# Swaps in a minibinder against Vibrio RNA 2',3'-cyclic phosphodiesterase

The target was RNA 2',3'-cyclic phosphodiesterase from Vibrio.

Target sequence: MRLFYALTFDTDTKTRITHYQKQLASHAIKGRLTRESNYHVTLEFIGEATPTEKKTLTEVLYQLDQCPQSIRVDHFGAFSVKGRQLVWLGVQQQAELMALQNRMRDRLNDMGFYAERRQYTPHITLGRNMTLRDKVHSLKAEMAELPVYSLALMESKRVGDVLVYEAIEEVLPA

Starting binder: MKLTKDEQRIYNLLLEFVRRNGLSDEVEDLILSVYYEYLEDDDDSDDNDASNFLYKRLRKVGPGIISESDIMSLADFVDLNF

Co-folded model of the target and the binder:
């Protein structure tokens, strides 16, 4: 079972994220938009996990007792390969979020899960393989506070050729 | 071939995946060869991004070298870290 940790959103918040995605889509010539059901903020990737490893990862989730109440979005970002872009909604690097990610990484390393130290840039992916009319930084994202539904252990699975992300364990904001 | 900054970011992710999973030099060479094949590929369809190309191509040429589980995890790793 392929696993990762993420922040999730309720239906109302996902609808708010679609407004940003529609703004992006109105400036896109082509590309693939992220499924609304798949909006998330990745905290840490795990990969293939055994049933025993899943149990340990679930314990780590519950020991990290600080699911953020909200996150703040404030810009569009992109990364480009072969003239096509992955475009995201940028999340502010607020102290609580960055501390959570750091504690999660440290805990995972202590328990023998590999978590290489890389700079963490929180974001919500909105589209892949996109061609835009204008440069991404010409798009303005209205700053917004988005409520977090849960801190989750997520499963990544393929149903046919479709990626599905499903929360299998969750901790709600206090 | 000289990689752009963003192409180098993917290259570095591929090397990180190899390290974290203890994969052999043979598997690393295959993954990087397929990544360079992707960079040279002229298919401009909407589903031809790095993760999908790696997934499809490694399933075709990777049997006996890289496991199906590692191929799926590699595609997820690339998708979830960008």
């Amino acid at each position: 079972m392929r696993l990762f940790y993420a922040l999730t959103f309720d239906t109302d918040t996902k609808t708010r994220i679609t407004h940003y995605q529609k703004q992006l889509a109105s400036h896109a010539i082509k590309g693939r938009l992220t499924r609304e059901s798949n909006y998330h903020v990745t905290l840490e990737f795990i990969g293939e996990a055994t049933p025993t490893e899943k149990k340990t990862l679930t314990e780590v989730l519950y020991q990290l007792d600080q699911c953020p109440q909200s996150i703040r979005v404030d810009h569009f970002g992109a990364f480009s390969v072969k003239g096509r872009q992955l475009v995201w909604l940028g999340v502010q690097q607020q102290a609580e979020l960055m501390a959570l990610q750091n504690r999660m990484r440290d805990r995972l390393n202590d328990m023998g899960f590999y978590a290489e130290r890389r700079q963490y840039t929180p974001h919500i992916t909105l589209g892949r393989n996109m061609t835009l009319r204008d440069k991404v930084h010409s798009l303005k994202a209205e700053m917004a506070e988005l409520p977090v539904y849960s801190l989750a252990l997520m499963e990544s699975k393929r149903v046919g050729d479709v990626l599905v992300y499903e929360a299998i364990e969750e901790v709600l904001p206090a | 071939m000289k990689l752009t900054k963003d192409e180098q970011r993917i290259y570095n992710l591929l090397l990180e995946f190899v390290r974290r999973n203890g994969l052999s030099d043979e598997v690393e060479d295959l993954i990087l060869s397929v990544y360079y094949e992707y960079l040279e590929d002229d298919d401009d369809s909407d589903d031809n991004d790095a993760s999908n190309f790696l997934y499809k191509r490694l399933r075709k040429v990777g049997p006996g070298i890289i496991s199906e589980s590692d191929i799926m995890s590699l595609a997820d790793f690339v998708d979830l870290n960008f």

All structures and binding effects described here were computed, and none is an experimental finding.

## D6I and N52E

Swapped into the starting binder, our first reference, D6I and N52E severely impaired predicted binding. D6, in helix 1, had hydrogen-bonded to the backbone of target S80; isoleucine lay against target F79 and V81 but could not make that bond. E52 gained a salt bridge to target R158, while binder I10, R20 and D44 lost contacts. The missing hydrogen bond may have mattered, but neither swap was tried alone.

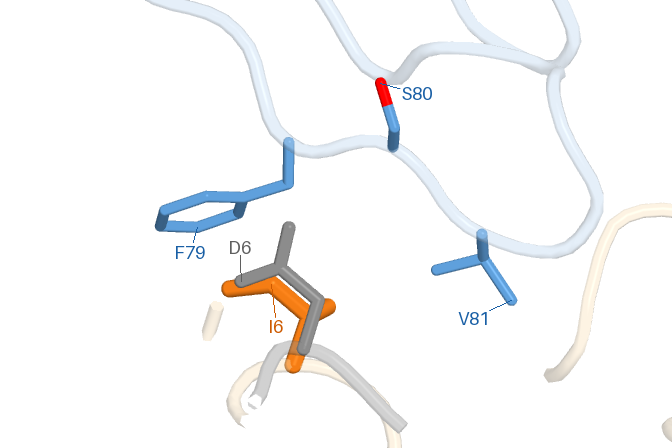
D6I, with the old side chain gray, the new one orange, and target F79, S80 and V81 blue. Only one of the repeated predictions is pictured each time, with dashes for its possible hydrogen bonds; the text counts only contacts that most of the models share.

## D41S, D46S, N52I and F77Y

Against the reference, D41S, D46S, N52I and F77Y were predicted to make a poorer binder. Loop residue D46 had paired with target R84 and bonded through its backbone to target R32 and N129; serine kept none of this. That loss plausibly outweighed new hydrogen bonds from S41 to target K82 and Y77 to target E116.

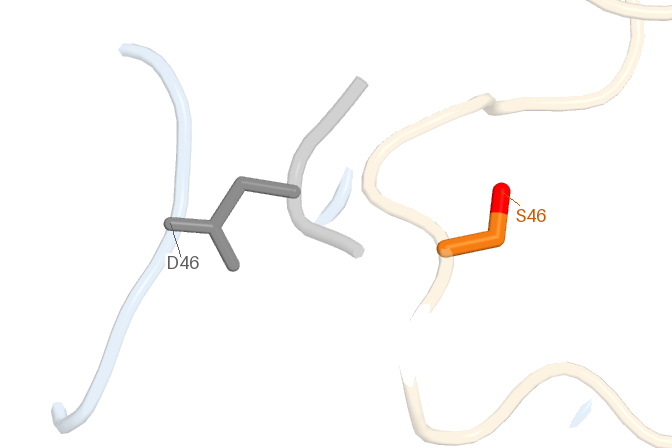
D46S, with the old binder laid onto the new pose and no target residue near enough to draw.

## Y55K, S69K, F77W and D79F

Weaker binding was computed for Y55K, S69K, F77W and D79F. K55 put a positive charge beside target R158, where tyrosine had rested, and K69 lost serine's hydrogen bond to target E48. F79 in the binder reached target L163 but gave up the salt bridge to target R128, while W77 stayed against target F45. Poorer polar matching was a likely cause.

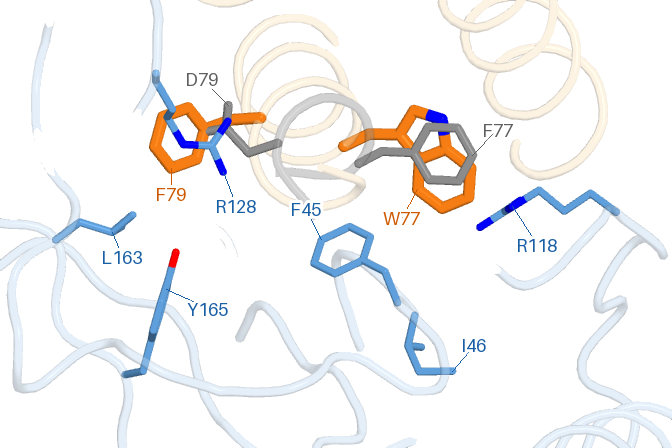
D79F and F77W among target F45, I46, R118, R128, L163 and Y165.

## Y38F

Introduced alone, Y38F did not appreciably alter predicted binding, and the reference stood. Either ring, projecting from helix 2, rested on target V81 and K82, and the binder's backbone bond to K82 survived. The hydroxyl appeared dispensable.

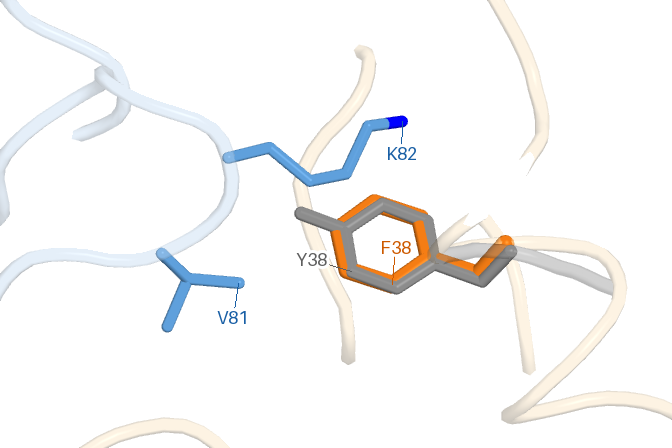
Y38F beside target V81 and K82.

## R20K

R20K was predicted to leave the binder about level with the reference, and was not kept. Arginine had hydrogen-bonded to the target backbone at F45, I46 and Y114. Lysine retained only the Y114 bond but still lay against both aromatic residues, which apparently sufficed.

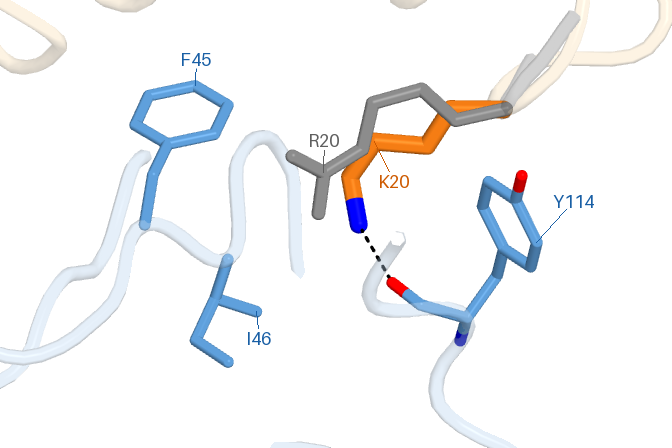
R20K with target F45, I46 and Y114.

## R19Q

Essentially unaltered binding was computed for R19Q, so it too was set aside. Glutamine gave up the salt bridge to target E116, and neighbouring R20 lost its bond to target Y114. The bridge may have been worth little, as is common when water competes for the charges.

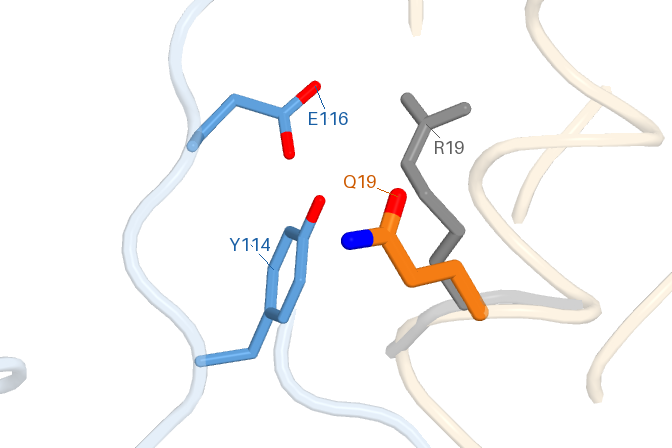
R19Q near target Y114 and E116.

## L39Q, D47E, M72Y and F82W

Swapped into the reference, L39Q, D47E, M72Y and F82W impaired modelled binding. Terminal W82 still touched target F79 and L86 but lost its backbone bond to target H123, and binder D79 lost its backbone bond to target R128. E47 gained a salt bridge to target R32. The larger indole may have displaced the binder's end, though Y72, against target R2, could also have contributed.

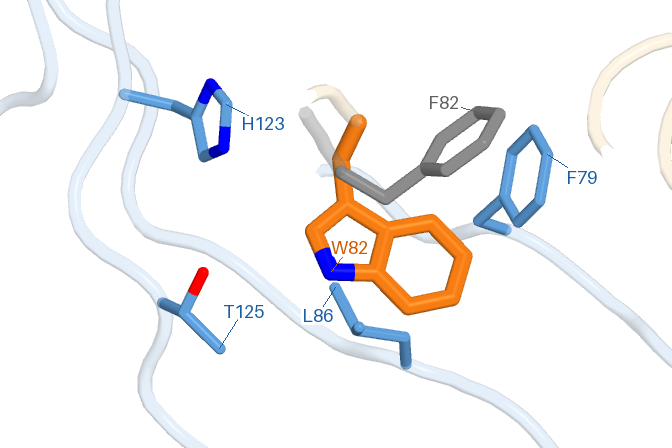
F82W amid target F79, L86, H123 and T125.

## Y38N, M72R, S73T and N81Y

The design carrying Y38N, M72R, S73T and N81Y was predicted to bind less well than the reference. N38 lost the ring's packing against target V81 and K82, and R72 brought a like charge up to target R2. Either could have outweighed the new contacts that T73 and Y81 made around target F45.

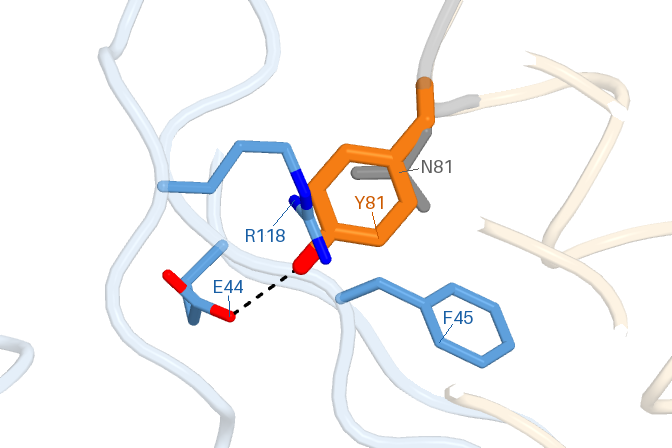
N81Y with target E44, F45 and R118.

## L13P and D47Q

Far weaker binding was computed for L13P with D47Q. The binder could not be placed reliably, so there were no new contacts to interpret. L13 had leaned on target R118 from within helix 1, whereas D47 had only grazed the target. Proline lacks the amide hydrogen a helix needs, making a disrupted helix the likelier explanation.

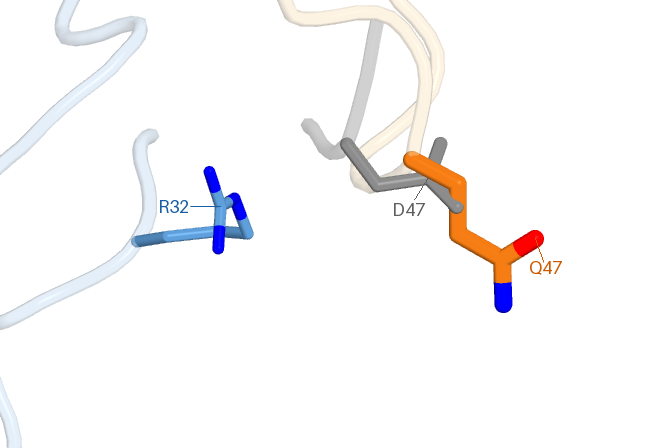
D47Q near target R32, with the variant laid onto the earlier design's pose.

## M72A

Placed in the reference, M72A boosted predicted binding, and this design became the new reference. Alanine in helix 4 touched target R2 just as methionine had, and binder D6 lost some contact with target S80, so the contacts did not explain the gain. A small, helix-favoring residue may simply have cost less to hold in place.

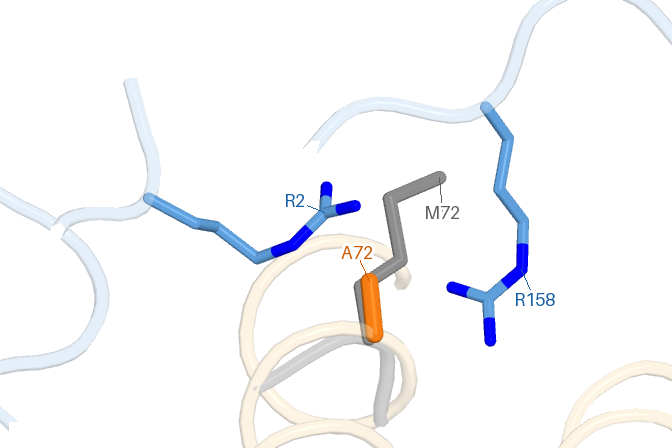
M72A beside target R2 and R158.

## T4N and D29S

Against that reference, T4N and D29S were predicted to make a better binder, and both were carried forward. T4 had made no lasting contact, but N4 hydrogen-bonded to the backbone of target S80. Binder E7 also engaged target V81 and K82, and binder D41 paired with that lysine. Position 29 stayed off the interface, which pointed to N4 without isolating it.

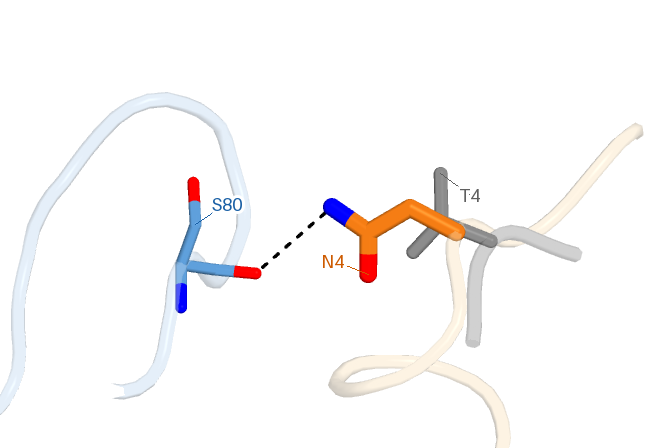
T4N next to target S80.

## Y38F on the updated reference

Computed binding was again about the same with Y38F, and tyrosine stayed. The ring's contacts with target V81 and K82 persisted. Binder D44 and D47 gained salt bridges to target R84 and R32, respectively, while D41 lost its own, with no evident net benefit.

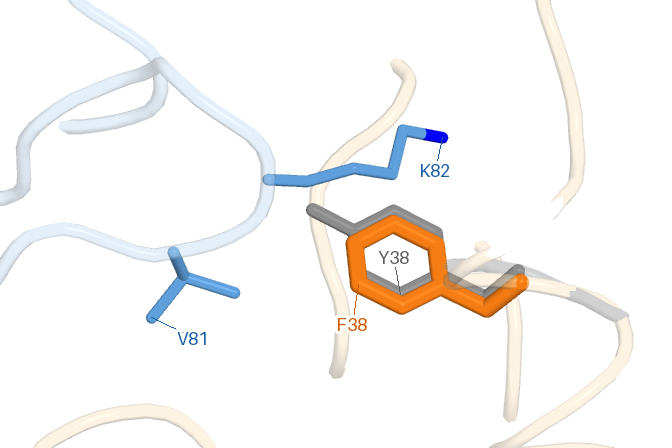
Y38F against target V81 and K82.

## N4L, E16N, R19M and N52Q

Swapped in together, N4L, E16N, R19M and N52Q weakened predicted binding. L4 could not bond to target S80, and the recently gained E7 and D41 contacts disappeared too, consistent with asparagine organizing that patch. In helix 1, salt bridges to target R118 and E116 gave way to a hydrogen bond from N16 to target E116 and contact between M19 and target Y114.

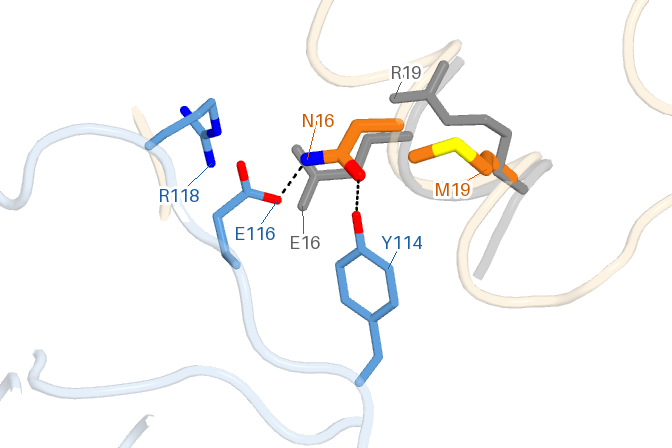
E16N and R19M facing target Y114, E116 and R118.

## D79N

D79N was predicted to leave binding much as in the reference, and was not adopted. Asparagine replaced the salt bridge to target R128 with a hydrogen bond, keeping the packing and backbone bond. A neutral polar partner seemed adequate for this arginine.

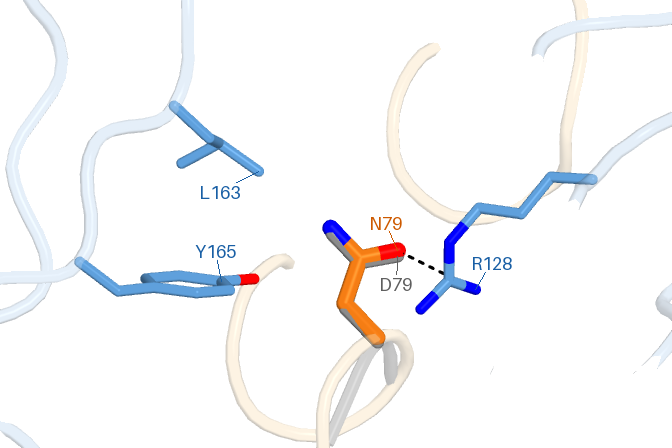
D79N with target R128, L163 and Y165.

## E26R, L39K, N81T and F82L

Tighter binding was computed for E26R, L39K, N81T and F82L, and all were kept. L82 preserved the packing against target F79 and L86 and recovered the backbone bond to target H123, which the reference had by then lost. T81 gave up a hydrogen bond to target R118, K39 only brushed target K82, and R26 made no persistent contact. Leucine may have seated the terminus better, but no design separated these swaps.

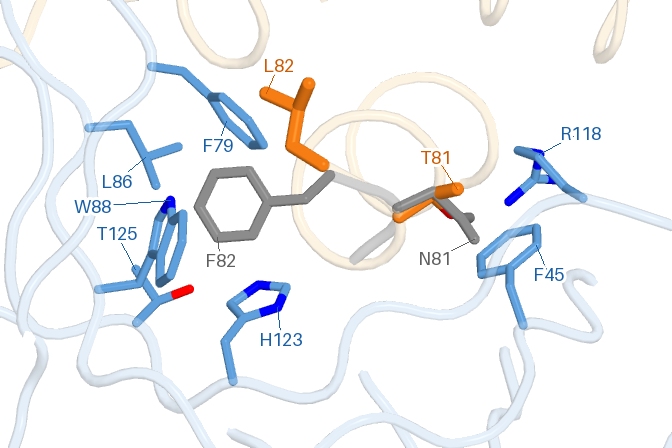
F82L and N81T with target residues including F45, F79, L86, R118 and H123.

## The final design and what the target wants

The best design combined T4N, E26R, D29S, L39K, M72A, N81T and F82L. It was predicted to bind far better than the start, with a confidently modelled interface.

Final binder: MKLNKDEQRIYNLLLEFVRRNGLSDRVESLILSVYYEYKEDDDDSDDNDASNFLYKRLRKVGPGIISESDIASLADFVDLTL

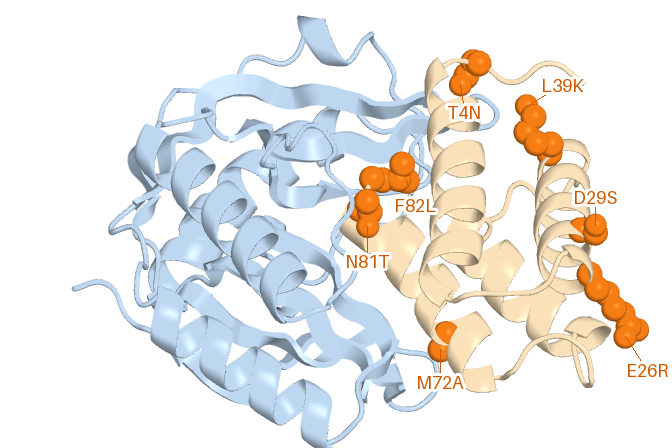
The final complex, with the target pale blue, the binder pale orange, and side chains that differ from the start as orange spheres.

The predictions favored hydrophobic side chains at binder positions 77, 80 and 82, facing target F4, F45, F79, L86 and Y165, with leucine at 82 in the best design. Beside target R2, they favored a small residue at binder position 72, with the untested D76 supplying a salt bridge. Along target S80 to K82, the better designs offered hydrogen-bonding side chains at 4, 6 and 7 and an aromatic ring at 38. They also kept the acidic binder loop of D44, D46 and D49 against the target's basic K30, R32 and R84.

Lysine at binder position 20, glutamine at 19 and asparagine at 79 were each tolerated. The features to avoid were inferred only from combined swaps: proline in helix 1, positive charges beside target R2 or R158, hydrophobic residues at 4 or 6, loss of aspartate at 46, and extra bulk at 72 or 82.